Interviewer: The target is a SAM-dependent methyltransferase from Bacillaceae: MAGDRFDPNEAARLLDPERKKLVDADWVAEKLGIEGKMNVIDLGAGNGYFTLPIAARTKGDVYAVDVEPEMLGMLSARVEEAGFEHVGYIQSDLEDVSLGDNVAERAVIAFVIHEVGDRVKAFKEMKRMLTKGGRGAVVEWARVDNPHAGPPQHERLAPDDVTADMKKAGLAVDEVVHHSEVYTIFFHIPV

The starting minibinder, our first template, is: GERIRRALERVAREAGHRLVSFEVRRVDDDPENPSVRIIATFRSDRGRATFAAQLKRRMMGPDLDESNPAFMAALARLFRMALRAAH

Computed backbone of the complex, before any changes:
């Protein structure tokens, strides 16, 4: 019963069917190799579109970070209802996260970096919290003509600008994957 | 409540933190399954950290308050888990 209701792919679709059309959270988690007892950070966790598929893939701790305490409250209720007990809920600004150094092997930040004031500072926080050789993903809205979803064009970031800021912060960019209206940047922490 | 405060203070001390403040709020966005949201701020030598949890009647039973041992155990678990990774 619980396993049937907790197919990560199905759970993500039910939570946010429009976002599922843009990016597959299970694909991102699989691409990052989330497994075993890895600790994982979900920065800008929102309603749990990434949190729930991640929690299904690891027995390690999942740290859901969001600036809005009401979002974290709603997320915690959904995670508890799903039967997961390995998710923690941290209220923080992404430029100064209340997590320690080297606490996780994987991280995701989705649809949030365009709202951050100092992107290099936010990426340095990701580097600080991830272990050496740790890996992560940045998911953002693409600059496309006549977008039908997401923020207005002037709030969207070109992938080259994001990767440049990531490199300034000391992240090693591995791949940029383009979808129709979003892109995903995979990176790792140099050893 | 006093019991909630003491539990949060205990969890904080275990992690080398101190409780600064907390708030307990009833959330009635689902009238058939009400919940209680707890937001607590802690401090260490490195700064402040704020964590949140929301506990539902369906999961905890009829009393979403400090008289319910399951409620108190879940509250302690959630905040202990968050504090484990805090700085």
């Amino acid at each position: 019963m619980a396993g049937d209701r907790f197919d990560p792919n199905e759970a993500a679709r039910l939570l946010d069917p429009e976002r599922k059309k843009l990016v597959d959270a299970d694909w991102v988690a699989e691409k990052l190799g989330i497994e075993g007892k890895m600790n994982v950070i979900d920065l800008g966790a929102g309603n749990g579109y990434f949190t729930l598929p991640i929690a299904a893939r690891t027995k390690g701790d999942v740290y859901a970070v969001d600036v809005e305490p009401e979002m974290l409250g709603m997320l915690s209720a959904r995670v508890e209802e799903a039967g997961f007990e390995h998710v923690g809920y941290i209220q923080s600004d992404l430029e100064d996260v209340s997590l320690g150094d080297n606490v996780a092997e994987r991280a995701v930040i989705a649809f949030v970096i365009h709202e951050v004031g100092d992107r290099v500072k936010a990426f340095k926080e990701m580097k600080r919290m991830l272990t050496k050789g740790g890996r992560g993903a940045v998911v953002e809205w693409a600059r496309v003509d006549n977008p039908h979803a997401g923020p207005p064009q002037h709030e969207r970031l070109a992938p080259d600008d994001v990767t440049a800021d990531m490199k300034k912060a000391g992240l090693a960019v591995d791949e940029v994957v383009h979808h129709s209206e979003v892109y995903t940047i995979f990176f790792h922490i140099p050893v | 409540g006093e019991r909630i405060r003491r539990a949060l203070e205990r969890v904080a001390r275990e992690a080398g933190h101190r409780l600064v403040s907390f708030e307990v709020r009833r959330v009635d966005d689902d009238p058939e399954n009400p919940s209680v949201r707890i937001i607590a701020t802690f401090r260490s030598d490195r700064g402040r950290a704020t964590f949140a949890a929301q506990l539902k009647r369906r999961m905890m039973g009829p009393d979403l308050d400090e008289s319910n041992p399951a409620f108190m155990a879940a509250l302690a678990r959630l905040f202990r888990m968050a504090l484990r990774a805090a700085h």

Designer: All the structures and binding effects we discuss are computed predictions, and none is a measurement.

Interviewer: What happens when the binder takes Phe51Trp and Ala85Leu together?

Designer: Predicted binding is far weaker. In the template, Phe51 on the third strand rests against the target's Ile90, while Ala85 on the second helix meets the target's Tyr63 and shares a backbone hydrogen bond with its Gly100. Both mutations add bulk, so crowding is plausible, but the variant has no reliable bound structure and neither mutation can be blamed alone.

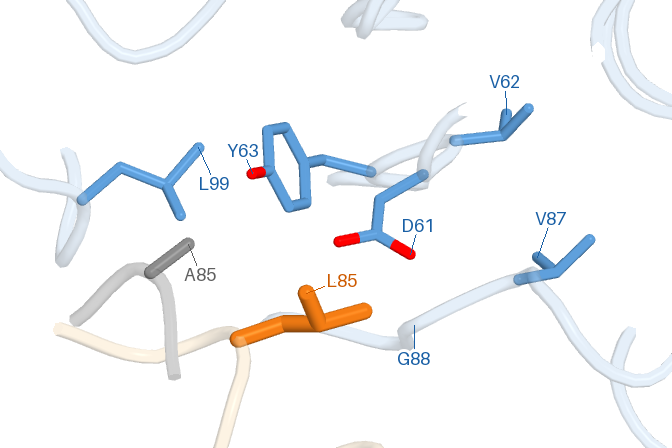
Ala85Leu is shown with the old side chain in gray, the new one in orange and target residues, including Tyr63 and Leu99, in blue. These views use one predicted model apiece and draw its polar contacts as dashes; only those that persist from model to model count as bonds in the text.

Interviewer: What about Met81Arg, on the second helix?

Designer: It comes out behind in the prediction. The binder's Met81 lies against the target's Asp61, Glu85, His86 and Val87. Those acids might seem to invite arginine, but the spot may prefer a nonpolar side chain. That is an inference, since the variant's placement is uncertain.

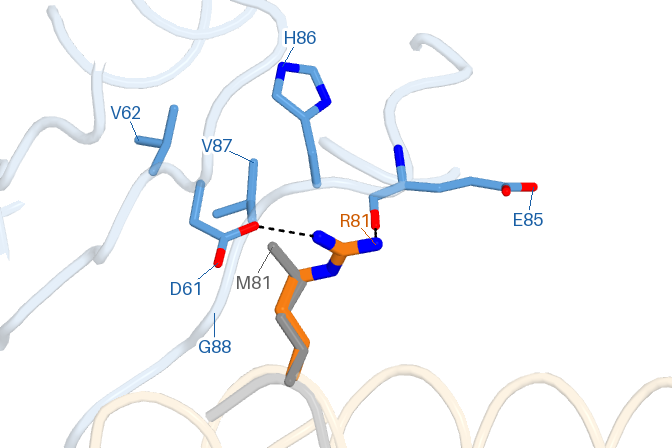
Met81Arg is shown with the target's Asp61, Glu85, His86 and Val87.

Interviewer: And Arg77Lys, a turn earlier?

Designer: Computed binding goes down. The binder's Arg77 forms a salt bridge with the target's Glu80 and leans on its Glu85. Lysine keeps the charge, so arginine's reach and broad hydrogen-bonding tip may matter, though lysine's own contacts cannot be assigned.

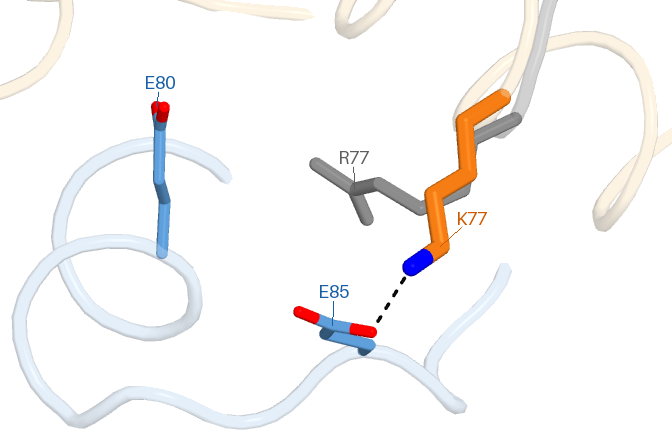
Arg77Lys appears beside the target's Glu80 and Glu85.

Interviewer: How does Phe51Tyr with Arg77Gln fare?

Designer: The pair is strongly disfavored by the calculation, and no trustworthy arrangement emerges. Glutamine cannot form the salt bridge to the target's Glu80, and tyrosine adds a polar hydroxyl to the ring beside the target's nonpolar Ile90. Either or both could be costly.

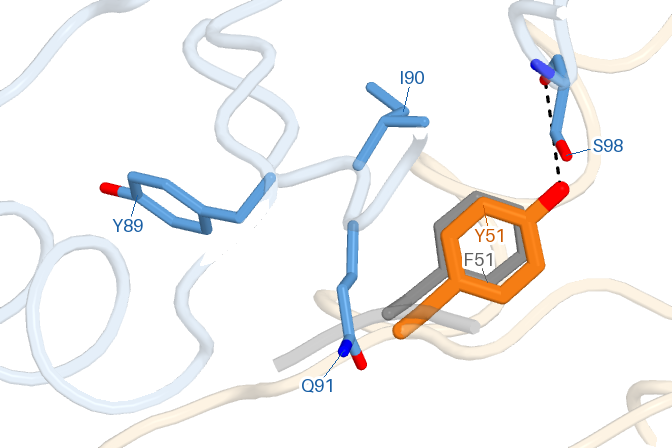
Phe51Tyr is shown with the target's Tyr89, Ile90, Gln91 and Ser98.

Interviewer: What do Arg37Gln and His87Thr do together?

Designer: Predicted binding is reduced. The binder's Arg37, on the second strand, touches the target's Glu70. Its terminal His87 hydrogen-bonds to the backbone of the target's Val97 and lies along Ser98, Leu99 and Gly100. Smaller side chains might give up these contacts, but the modelled complex is too uncertain to tell.

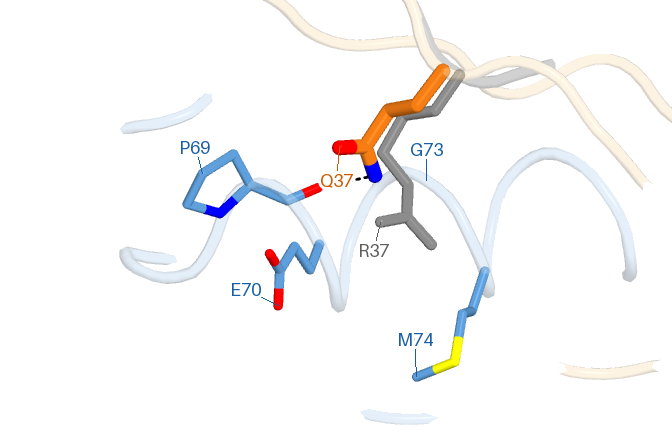
Arg37Gln appears with the target's Pro69, Glu70, Gly73 and Met74.

Interviewer: And Ala49Gln with His87Asp?

Designer: That variant falls behind in the prediction, with no dependable placement. The binder's Ala49, on the third strand, only grazes the target's Ser98. Aspartate at 87 removes the histidine ring and could bring a negative charge near the target's Asp96, although I cannot separate its effect from the glutamine's.

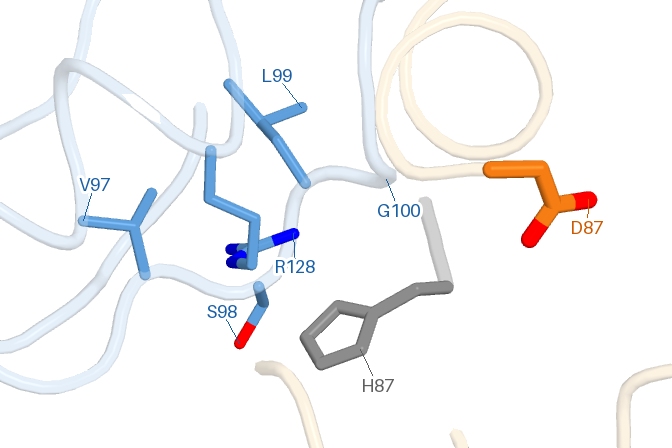
His87Asp, laid onto the template's pose, is shown with the target's Val97, Ser98, Leu99, Gly100 and Arg128.

Interviewer: What about Arg48Leu, on the third strand?

Designer: Predicted binding is weaker. The binder's Arg48 has a hydrogen bond to the target's Ser98 that involves backbone, and where leucine would sit is unresolved. The contacts do not explain this result.

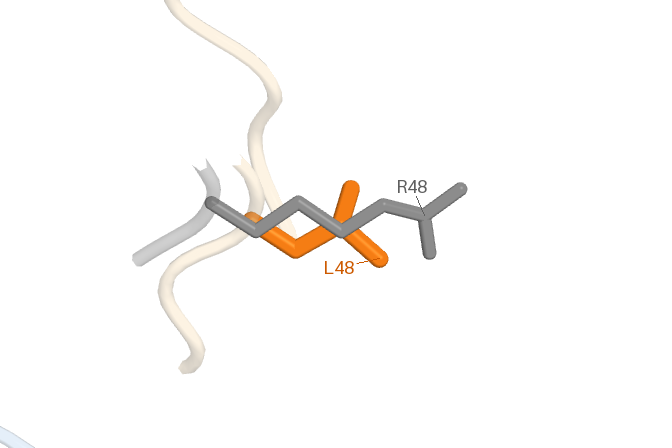
Arg48Leu is shown with no target residue near enough to be drawn.

Interviewer: Back on the helix, how does Arg77Asn do?

Designer: Computed binding drops sharply. There is no reliable complex to inspect, but asparagine is both short and neutral, so it presumably loses the reach as well as the charge needed for the target's Glu80.

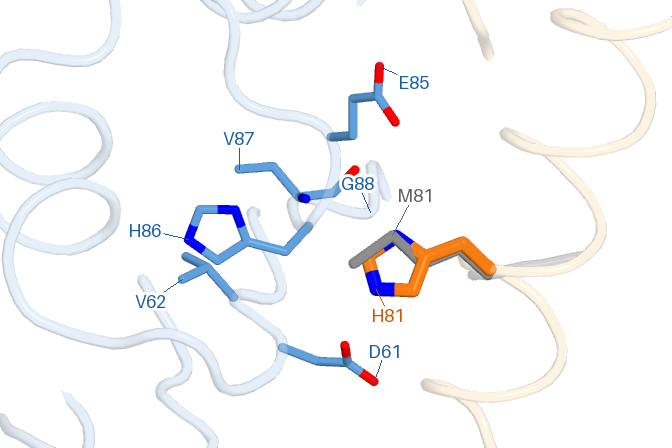
Met81His, laid onto the template's pose, is shown with the target's Asp61, Glu85, His86 and Val87.

Interviewer: Before we go further with Arg77Asn, take the variant that precedes it, Ile39Tyr with Met81His. How does that pair fare?

Designer: It comes out far behind in the prediction, and its position on the target is unclear. The binder's Ile39, on the second strand, rests on the target's Pro69, and Met81 lies by the target's His86 and Val87. Both become more polar rings, which may fit poorly, but their effects are not separated. Arg77Asn is a separate variant of the same unchanged template, so its large predicted loss belongs to that mutation alone.

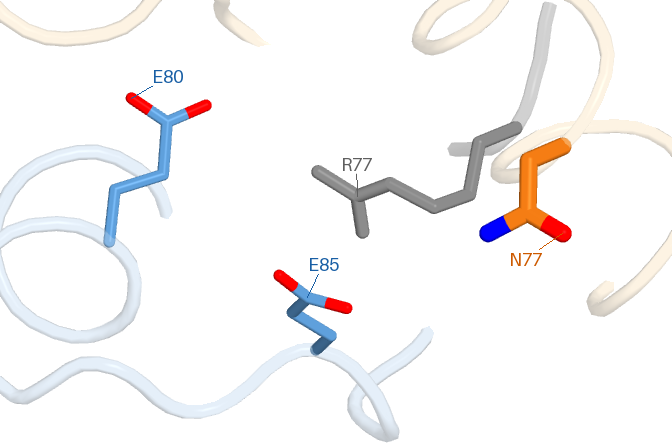
Arg77Asn appears beside the target's Glu80 and Glu85.

Interviewer: And Arg77His?

Designer: It is disfavored by the calculation, though less severely than asparagine. Histidine is shorter than arginine and mostly uncharged, so it is probably a poor partner for the target's Glu80. Its contacts are uncertain, and the starting design remains the template.

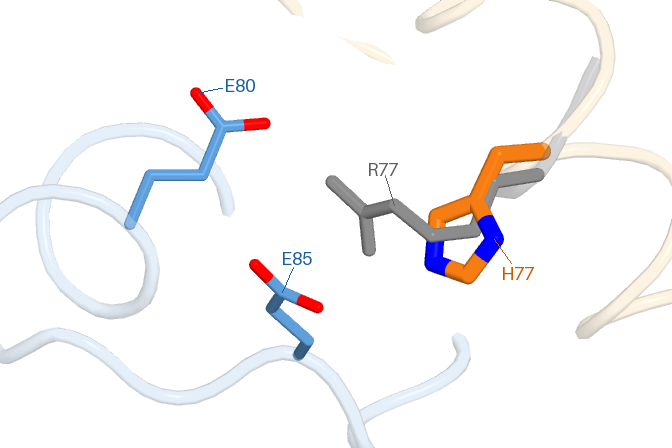
Arg77His is shown with the target's Glu80 and Glu85.

Interviewer: What does Ala52Val do on the third strand?

Designer: Predicted binding is far stronger, and this variant becomes the template. Alanine offers only a backbone hydrogen bond with the target's Tyr89. Valine keeps it and also reaches Pro69 and Leu72 on a target helix. Its branched, nonpolar side chain suits a strand and probably fills space that alanine leaves empty. Elsewhere, the binder's Arg46 gains a salt bridge with the target's Asp101, and the binder's His87 gains a backbone hydrogen bond with the target's Ser98.

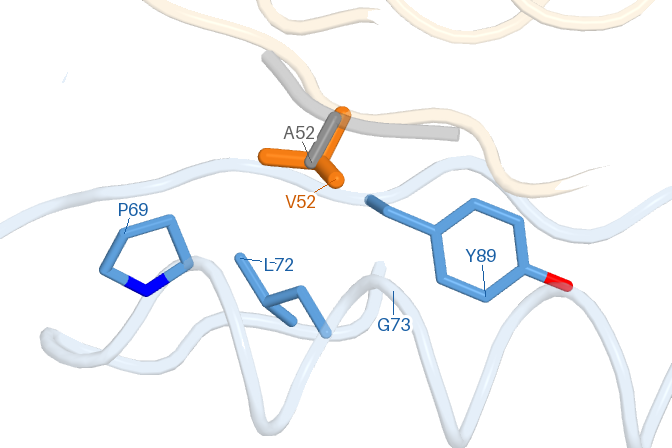
Ala52Val appears with the target's Pro69, Leu72, Gly73 and Tyr89.

Interviewer: How about Ala49Met on that template?

Designer: Computed binding goes down. Methionine makes fuller contact with the target's Ser98 than alanine does, but the binder's Arg48 loses its hydrogen bond to that serine. The binder's Ala85 and His87 also lose touch with the target's Val103 and Leu99, respectively. The extra bulk may nudge the binder away from this loop.

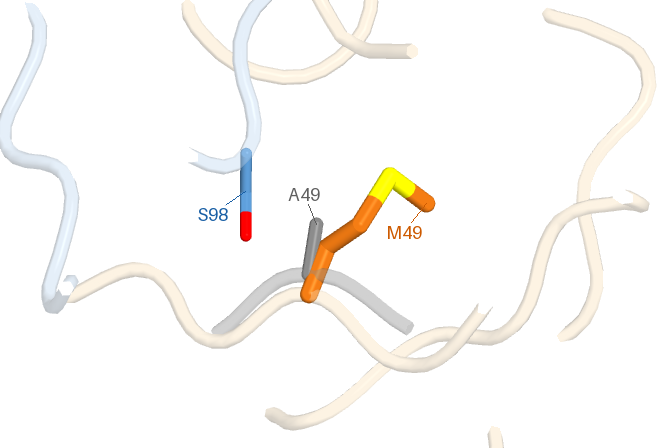
Ala49Met is shown beside the target's Ser98.

Interviewer: What happens with Lys56Thr and His87Arg?

Designer: Predicted binding is improved, and both carry forward. At 56, on the third strand, threonine trades lysine's salt bridge with the target's Glu81 for a hydrogen bond and stays against the target's Ala77. Arginine at 87 keeps the contacts with the target's Ser98 and Leu99 and adds a salt bridge to its Asp96, despite approaching the like charge of its Arg128. The binder's Arg58 and Met59 also gain contacts with the target's Glu81 and Glu80, respectively. The new salt bridge may help, but neither mutation appears alone.

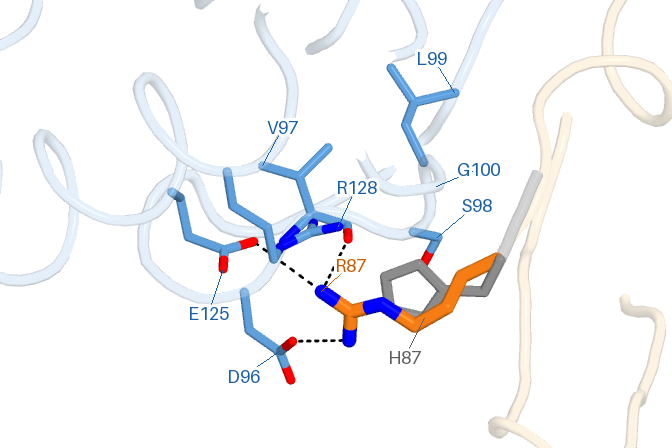
His87Arg appears with target residues including Asp96, Ser98, Glu125 and Arg128.

Interviewer: And Met81Ile?

Designer: It comes out ahead in the prediction and joins the template. Isoleucine keeps methionine's contacts with the target's Asp61, His86 and Val87, and exchanges Tyr63 for Gly88. The binder's Leu78 also parts from the target's Tyr89. A compact nonpolar side chain seems to fit best, which agrees with the arginine and histidine variants at this position.

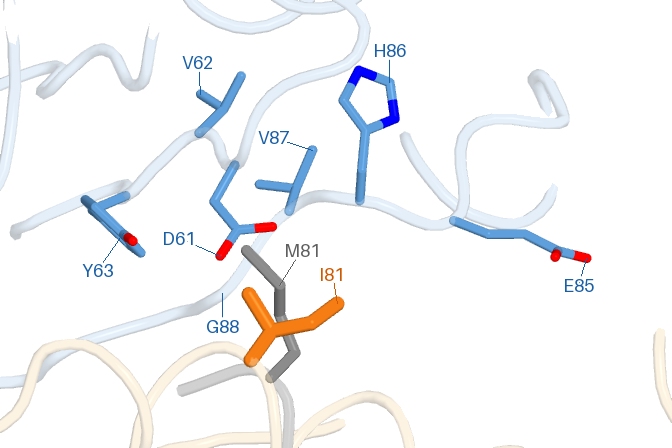
Met81Ile is shown with target residues including Asp61, His86, Val87 and Gly88.

Interviewer: What about Ala49Ile with Ala53Glu, both on the third strand?

Designer: Predicted binding is greatly reduced. Isoleucine presses on the target's Ser98. Glutamate hydrogen-bonds to the target's Ser76, which alanine only brushes, but sits near the negative charge of its Glu80. The binder also loses Arg87's salt bridge to the target's Asp96, and its Ile81 and Ala85 lose the target's Gly88 and Val103. Repulsion, crowding or both could be responsible.

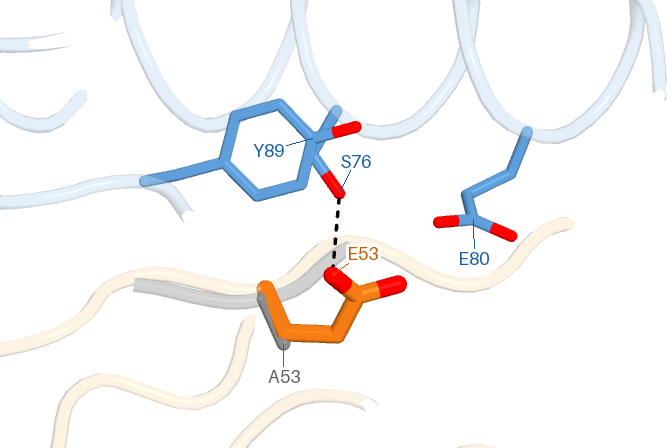
Ala53Glu appears with the target's Ser76, Glu80 and Tyr89.

Interviewer: How does Met59Phe do, in the loop after that strand?

Designer: Predicted binding is essentially unchanged, so the template keeps methionine. Either side chain lies against the target's Glu80 and Glu81, and the ring appears to add nothing.

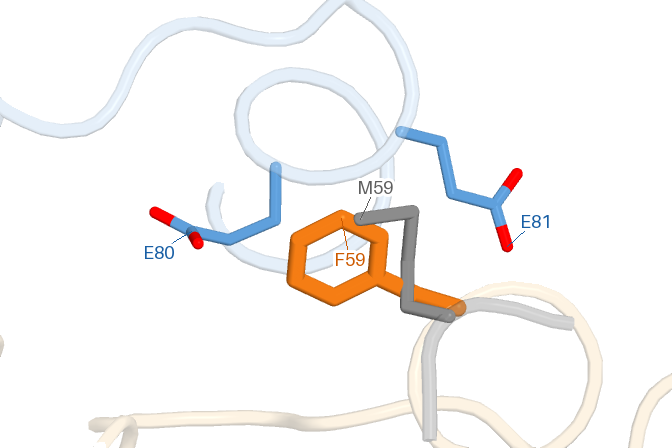
Met59Phe is shown beside the target's Glu80 and Glu81.

Interviewer: Which design ranks best overall?

Designer: The one carrying Ala52Val, Lys56Thr, Met81Ile and His87Arg, with a confidently modelled interface and far stronger predicted binding than the start: GERIRRALERVAREAGHRLVSFEVRRVDDDPENPSVRIIATFRSDRGRATFVAQLTRRMMGPDLDESNPAFMAALARLFRIALRAAR

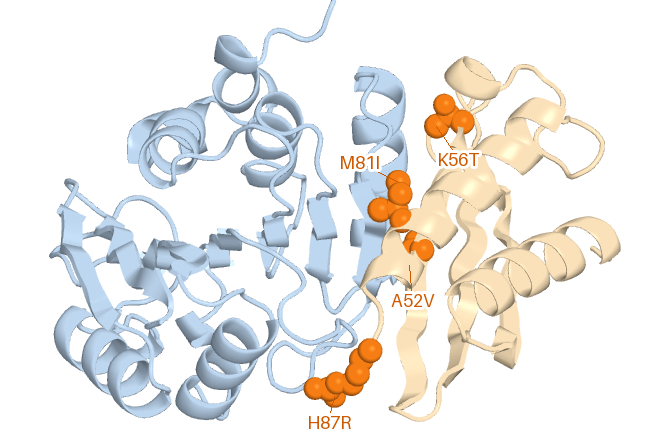
The whole final complex shows the target in pale blue and the binder in pale orange, with side chains that differ from the start as orange spheres.

Interviewer: So what does this target want from a binder?

Designer: The predictions favor a binder strand whose Thr50 and Val52 pair through the backbone with the target's Gln91 and Tyr89. Valine at 52, reaching the target's Pro69 and Leu72, gives the clearest gain, and the best design keeps phenylalanine at 51. On the binder's helix, they favor arginine at 77 for the target's Glu80 and compact, nonpolar isoleucine at 81, with Arg84 bridging to the target's Asp61. Threonine at 56 and arginine at 87, both facing target acids, are favored as a pair.

They disfavor shorter side chains at binder position 77, arginine at 81, leucine at 48 and added bulk at 49. Larger residues at 51 and 85 and acids at 53 and 87 also look unfavorable, though that evidence comes only from paired mutations.